The target is the pEK499-p136 HEPN domain-containing protein from unclassified Candidatus Micrarchaeota, possibly just one domain of it. Its site is largely helical, combining hydrophobic side chains with polar and charged ones.

Target sequence: MKKHERKTDQELFQQLVLEFHGLRGVRFLSIITHLYVNYFVNELVCREFKHPEKVIDDKDLGEFNNKLSLLKARGFFDGQKELEKNVELLTRIRNYYAHNITSKGLPMEVSDRVKELKALPEFKNEKKGFFAPFLYGNELEDLFRVHAIQTILVLAKEARS

Starting design, a 92-residue minibinder: MDYAKVSKKIKPKVREKLKDYGLENADIVLVFFVDDDGNNRLLIMVIEKDENGKPVEKVSMIKKIDEEELEEEKGLEDLAEDFEKVLKEKFG

Modelled complex:
């Protein structure tokens, strides 16, 4: 990791530790995660399109799923299939709870998607202690936290490169 | 290195230093990582909840570490002394 990039990543990482601190439940984790994913998707749109305001500020194209589809169509994810899958899964989990406001707990549709989240190759050799702040003892919630954090960190790195 | 075992040794020493600053009940978060130059580092974050229940970082320290030294009592004491210097600079 380059020295300049590590300083930027370190600030984001500490903010994520703080943001997720004490937060339980996939519903709330997915909402917080989506705030960061959407922010960096906007940054990627700014980088990938000549007139990003015509996407971001558009009533229809500015919807998250449409922005994501535009990035896919531009080939942004063509070497990053795990990243693409994680972004899609995180979005579907958050959208599930947005459309099912009376759902409680962890329904099968959500738990199955959490289990599909993938460890990203960028963290294959990372120290086990790096993700320790996100391990609270619930297997599925911890899996969600770890893979959400990885996804956010990779999106942030791509948005800044 | 067994990060869970070492963390259980580090946290009490950090908490002892926090007592003088009214932070004895704060949450202590430890993160072990490798920096850009290949050096092992430890991030210590001290977190309290504000009046609304929102987590707030009260103080943090990032220190270059030697993992073998942290398995020894002297290394743990040196870490706690370095952390106390950070506390004095921030709160003293």
């Amino acid at each position: 990791m380059k020295k300049h990039e590590r300083k930027t990543d370190q600030e984001l990482f500490q903010q994520l530790v703080l943001e997720f601190h004490g937060l339980r439940g996939v519903r709330f984790l997915s909402i917080i995660t989506h705030l960061y994913v959407n922010y960096f998707v906007n940054e990627l749109v700014c980088r990938e399109f000549k007139h990003p305001e015509k996407v971001i500020d558009d009533k229809d194209l500015g919807e998250f799923n449409n922005k994501l589809s535009l990035l896919k169509a531009r080939g942004f994810f063509d070497g990053q299939k795990e990243l693409e899958k994680n972004v899609e899964l995180l979005t579907r989990i958050r959208n599930y709870y947005a459309h099912n406001i009376t759902s409680k707990g962890l329904p099968m549709e959500v738990s199955d998607r959490v289990k599909e989240l993938k460890a990203l190759p960028e963290f294959k050799n990372e120290k086990k202690g790096f993700f320790a702040p996100f391990l609270y003892g619930n297997e599925l919630e911890d899996l969600f936290r770890v893979h959400a954090i990885q996804t956010i960190l990779v999106l942030a790195k791509e948005a800044r490169s | 290195m067994d990060y869970a075992k070492v963390s259980k040794k580090i946290k009490p020493k950090v908490r002892e230093k926090l007592k003088d600053y009214g932070l004895e009940n704060a949450d202590i978060v430890l993160v072990f990582f490798v920096d850009d130059d290949g050096n092992n580092r430890l991030l210590i974050m001290v977190i309290e909840k504000d009046e609304n229940g929102k987590p707030v970082e009260k103080v943090s320290m990032i220190k270059k570490i030697d993992e073998e030294e942290l398995e020894e009592e002297k290394g743990l004491e040196d870490l706690a002394e370095d952390f106390e210097k950070v506390l004095k600079e921030k709160f003293g």

The binder's strands face two stretches of the target, R6 to H21 and K127 to P133. Every mutation is in the binder, and each variant is compared with its parent, the best design at that point. All structures and binding effects are computed estimates that only experiments could confirm.

## Variant 1: V29Y/P55I

V29Y/P55I gives a large predicted loss. In the parent, V29 on strand 1 rests against target P133, and P55 on strand 3 against target H21. The larger replacements may crowd these spots, but no reliable binding mode emerges to show it.

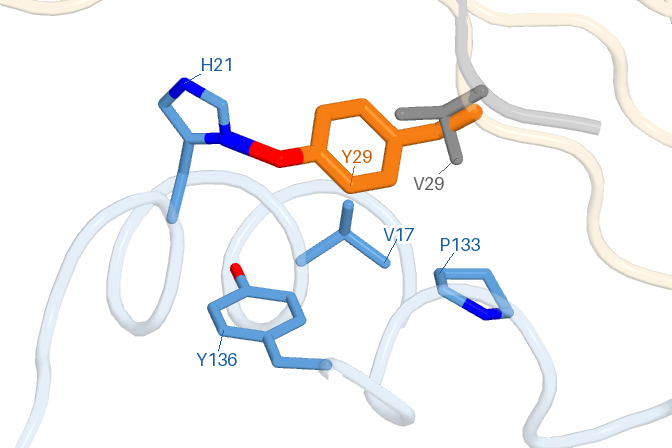
V29Y near target V17, H21, P133 and Y136, with the old side chain gray, the new one orange and target residues blue. In every panel, a dashed line is a polar contact in that particular model; the text follows the consensus of the predictions, so the two can differ.

## Variant 2: L43I/E57R

L43I/E57R is computed to be strongly unfavorable. L43 on strand 2 lies against target Q14, while E57 on strand 3 hydrogen-bonds to that glutamine and touches target L18. Arginine cannot accept a hydrogen bond as glutamate does, and isoleucine branches closer to the backbone. With the variant's placement uncertain, either could be responsible.

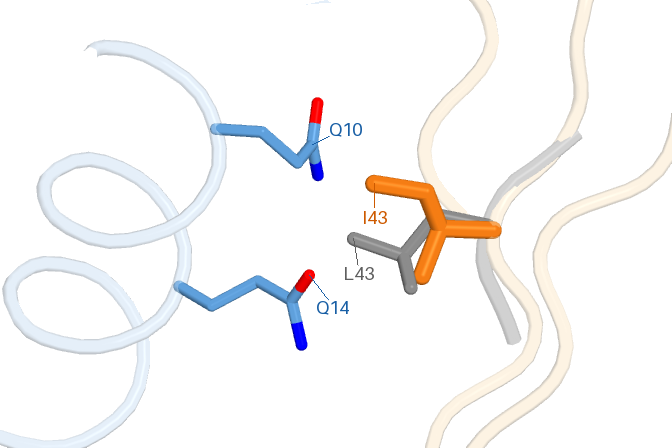
L43I overlaid on the parent's pose, beside target Q10 and Q14.

## Variant 3: D36F/S60H

Predicted affinity decreases sharply with D36F/S60H. The binder's loop residue D36 forms a salt bridge with target R6, which phenylalanine cannot preserve. S60 on strand 3 only grazes target Q14, and the model is too uncertain to say what histidine does there.

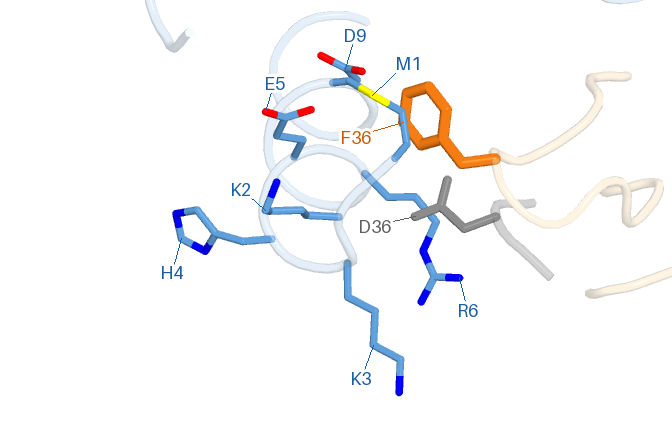
D36F near target M1 through R6 and D9.

## Variant 4: L30Y/I47S

L30Y/I47S comes out far behind in the prediction, without a dependable docking arrangement. L30 on strand 1 skims the target around G129 and P133, whereas I47 on strand 2 nestles against target L18 and H21. Small, polar serine probably gives up that hydrophobic contact, though the bulky tyrosine may also contribute.

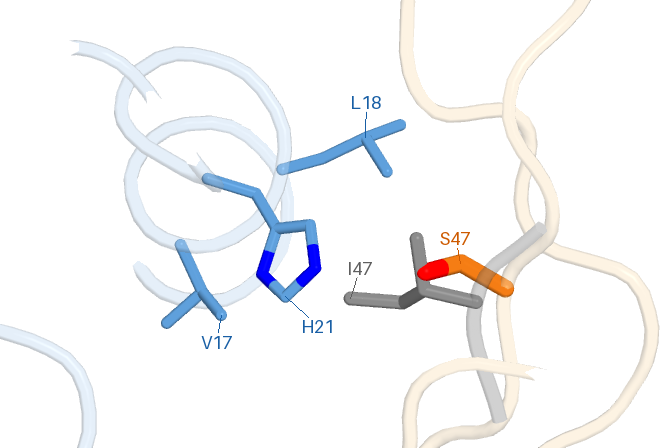
I47S overlaid on the parent's pose, beside target V17, L18 and H21.

## Variant 5: L43P/E57R

L43P/E57R is predicted to weaken binding greatly. Both positions contact target Q14 in the parent, and the variant cannot be placed reliably. Proline lacks the backbone NH used in strand pairing, so it may distort the sheet. E57R recurs from variant 2, making it a suspect without isolating it.

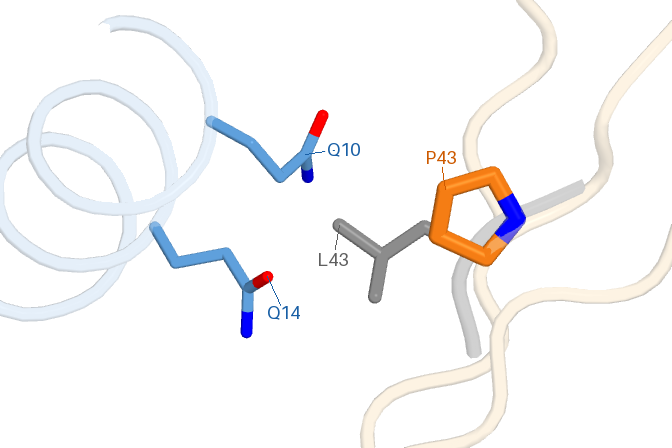
L43P overlaid on the parent's pose, beside target Q10 and Q14.

## Variant 6: V29S/N40G

V29S/N40G brings a steep predicted loss and an unresolved binding mode. Serine offers less nonpolar surface than V29 presents to target P133. Glycine removes the side chain of N40, a strand 2 residue hydrogen-bonded to target K127, and may also loosen the strand.

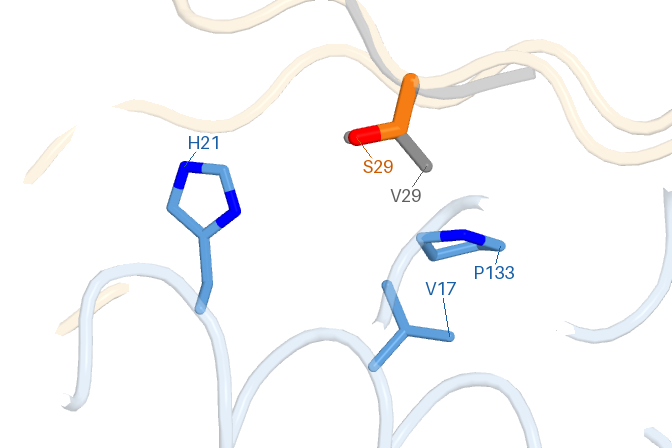
V29S overlaid on the parent's pose, beside target V17, H21 and P133.

## Variant 7: N40D/S60Y

N40D/S60Y is computed to be favorable. The hydrogen bond from N40 to target K127 becomes a salt bridge, with D40 sitting snugly against the lysine. Y60 lies against target Q14, which serine scarcely reached, and binder Y3 gains contact with target K128. Charge pairing and added surface could both help. This variant becomes the parent.

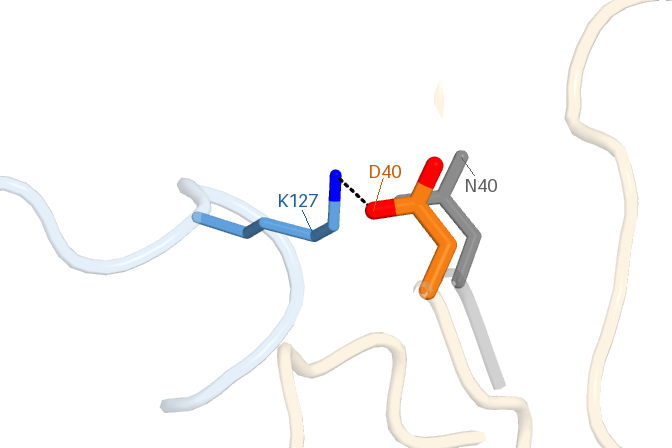
N40D beside target K127.

## Variant 8: V31F/I62N

Predicted affinity increases with V31F/I62N. On strand 1, V31 touches target F13, F130 and P133; F31 keeps these and reaches target V17 and F134, apparently filling the hydrophobic patch more fully. On strand 3, N62 hydrogen-bonds to target Q10, where isoleucine offered only packing. Binder V34 also gains a backbone hydrogen bond to target E126. Both mutations are carried forward.

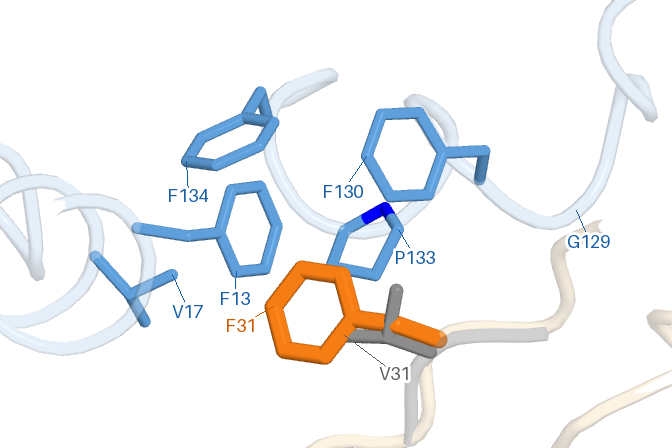
V31F among target F13, V17, G129, F130, P133 and F134.

## Variant 9: F31V/E67Q

F31V/E67Q falls well behind in the prediction. Valine no longer reaches target V17 and F134, and neutral Q67 on helix 2 loses the glutamate's salt bridge to target K127. The binder shifts, weakening its contacts with target L18, E126 and K127. The result fits a preference for phenylalanine at 31, but the lost charge could matter as much.

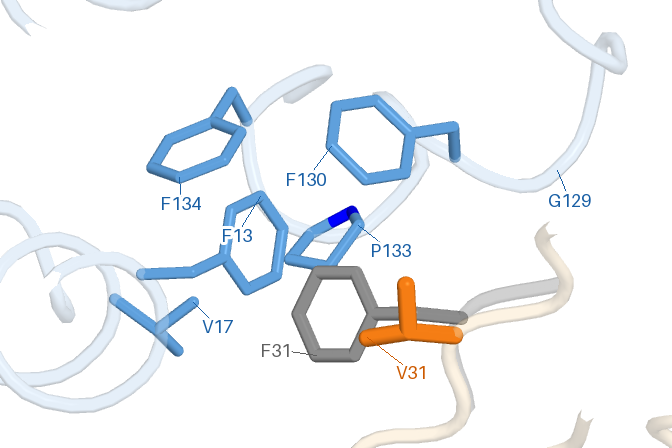
F31V among target F13, V17, G129, F130, P133 and F134.

## Variant 10: D40Q/E67R

D40Q/E67R is computed to be highly unfavorable, and no trustworthy complex emerges. Binder D40 and E67 both form salt bridges with target K127. Neutralizing one and reversing the other probably turns attraction to the lysine into repulsion.

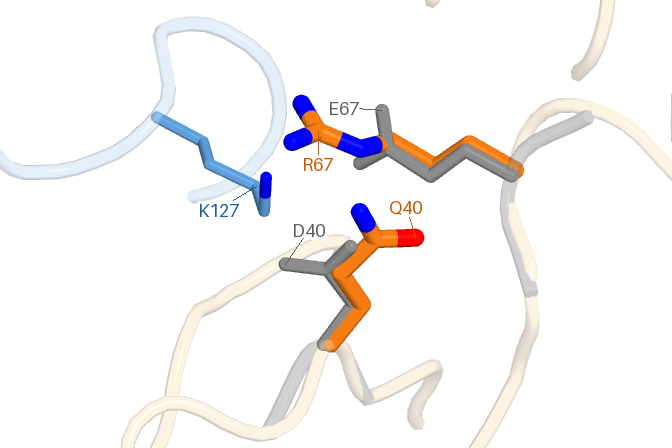
D40Q and E67R overlaid on the parent's pose, beside target K127.

## Variant 11: L30V/E57K

L30V/E57K produces a large predicted loss, leaving the binder's position unclear. L30 has only glancing contact with the target, though shortening it could affect the fold. Lysine, like arginine earlier, may be a poor substitute for E57 in its hydrogen bond to target Q14.

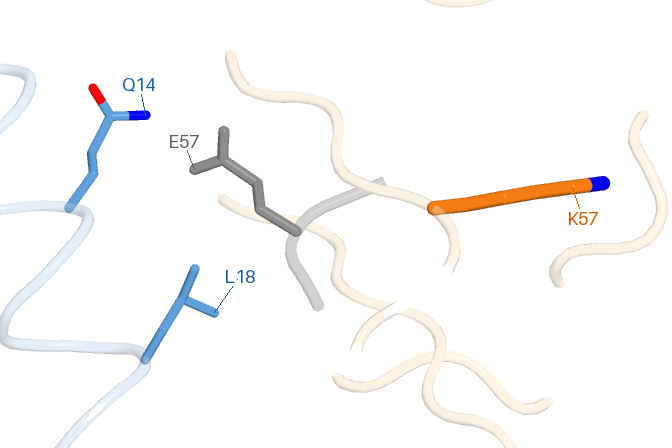
E57K overlaid on the parent's pose, beside target Q14 and L18.

## Variant 12: L43M/I47M

Predicted affinity drops steeply with L43M/I47M. In this parent, L43 touches target F13, and I47 meets target L18 and H21. Methionine is still hydrophobic but unbranched and more flexible, so shape may matter here. The modelled complex is too uncertain to confirm that.

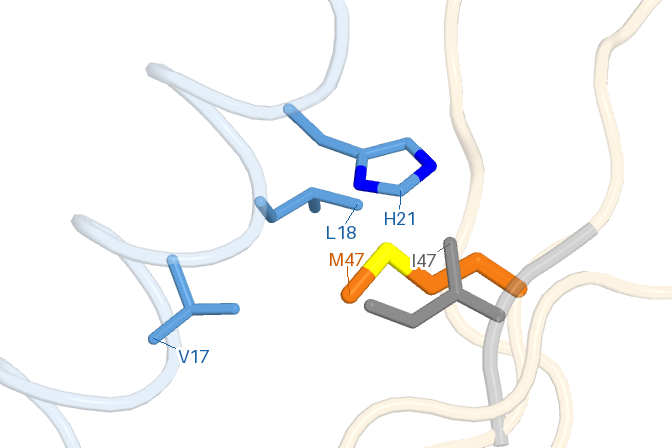
I47M near target V17, L18 and H21.

## Variant 13: V34I/M45Q

V34I/M45Q is predicted to weaken binding substantially. M45 on strand 2 spans target Q14, V17 and L18. Glutamine stays against Q14 and hydrogen-bonds to its backbone, but leaves the hydrophobic pair. I34 still touches target K127 but loses the backbone bond to target E126, and binder F31 slips off target V17 and F134. The new polar contact seems a poor exchange for these losses.

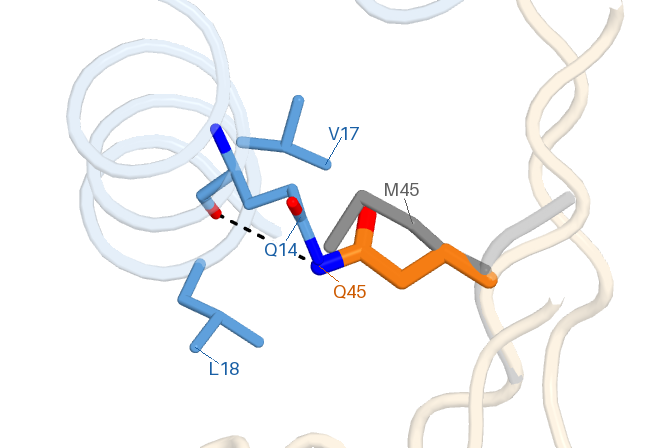
M45Q beside target Q14, V17 and L18.

## Variant 14: F32L/E57N

F32L/E57N comes out far behind in the prediction, with no credible placement. F32 on strand 1 rests on target G129 and makes backbone-to-backbone hydrogen bonds with target G129 and F130. Leucine could make the same bonds, but may support the strand differently. Asparagine, shorter than E57 and uncharged, may fall short of target Q14.

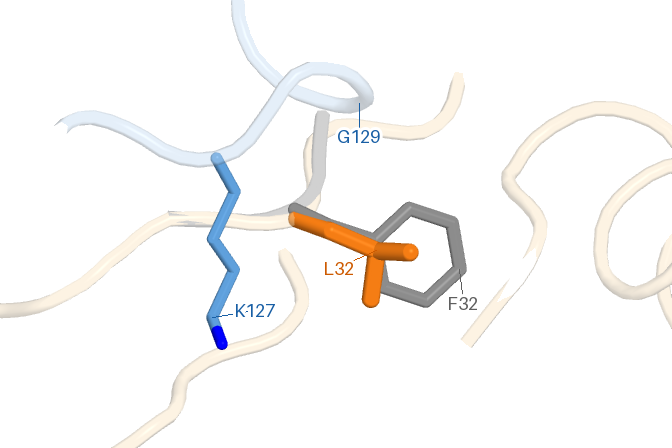
F32L overlaid on the parent's pose, beside target K127 and G129.

## Variant 15: F31R/I47P

F31R/I47P is computed to be very unfavorable, and its docking is unresolved. Arginine would bring a charge into the target's hydrophobic patch around F13 and F130. Proline replaces the isoleucine facing target L18 and H21 and may disrupt strand 2.

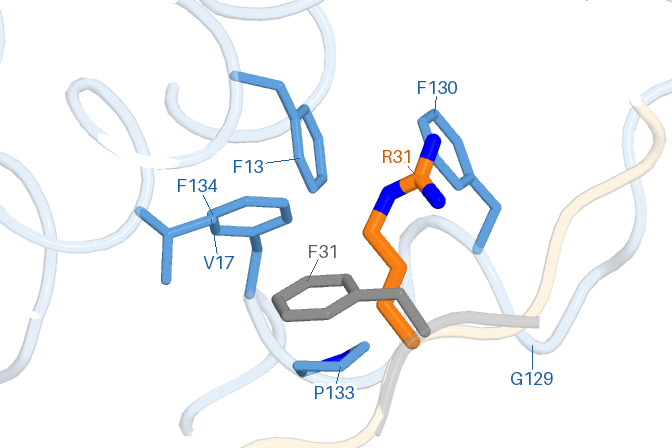
F31R overlaid on the parent's pose, among target F13, V17, G129, F130, P133 and F134.

## Variant 16: V34T/V56I

V34T/V56I gives a predicted gain. T34 keeps the backbone hydrogen bond to target E126 but loses valine's packing against target K127. On strand 3, I56 only brushes target L18, as V56 did. The contacts do not explain the improvement. This variant becomes the parent.

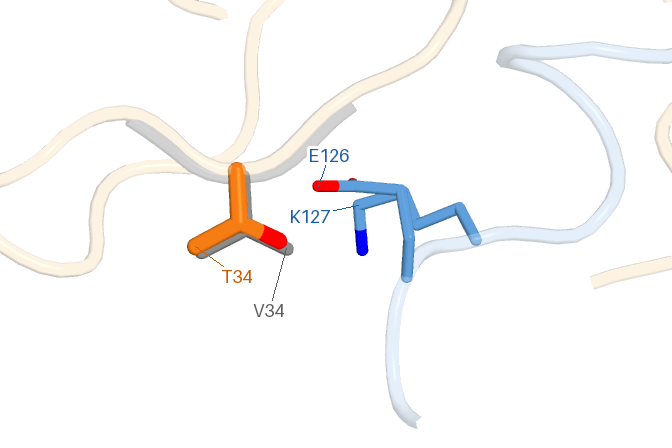
V34T beside target E126 and K127.

## Variant 17: L43Y/N62V

Predicted affinity decreases markedly with L43Y/N62V. Y43 trades leucine's contact with target F13 for packing and a hydrogen bond with target Q14. V62 cannot keep asparagine's hydrogen bond to target Q10 and finds no stable partner. Binder F31 also loses target F134, and T34 loses its bond to target E126, suggesting that the disturbance spreads across the interface.

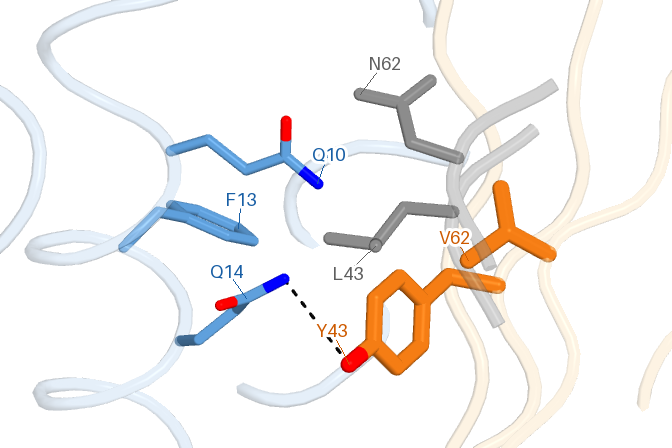
L43Y and N62V near target Q10, F13 and Q14.

## The resulting design

Variant 16 is the best overall, carrying V31F/V34T/N40D/V56I/S60Y/I62N. It has a confidently modelled interface and comes out far ahead of the starting design in the prediction.

Final sequence: MDYAKVSKKIKPKVREKLKDYGLENADIVLFFFTDDDGNDRLLIMVIEKDENGKPIEKVYMNKKIDEEELEEEKGLEDLAEDFEKVLKEKFG

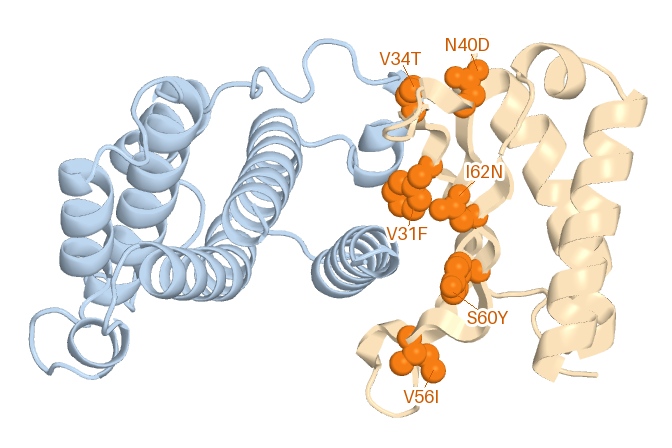
The final complex, with the target pale blue, the binder pale orange and side chains that differ from the start as orange spheres.

## What the predictions favor

Because mutations came in pairs, individual preferences remain inferences. The predictions favor an aromatic ring at binder position 31, filling the target patch of F13, V17, F130, P133 and F134. Around it, nonpolar binder residues V29, F33, L43, M45 and I47 cover that patch and extend to target L18 and H21. The backbones of binder F32 and T34 hold the target at G129, F130 and E126.

The polar edges favor matched partners: acidic binder residues at 40 and 67 for target K127, glutamate at 57 and tyrosine at 60 for target Q14, and asparagine at 62 for target Q10.

The changes to avoid, judging by the predicted losses, are positive charge at binder positions 31, 57 and 67, polar replacements at 29, 45 and 47, and proline or glycine in strand 2. Even hydrophobic swaps at 43 and 47 appear only in variants that fall behind, so the predictions favor keeping the shape of those side chains as well as their chemistry.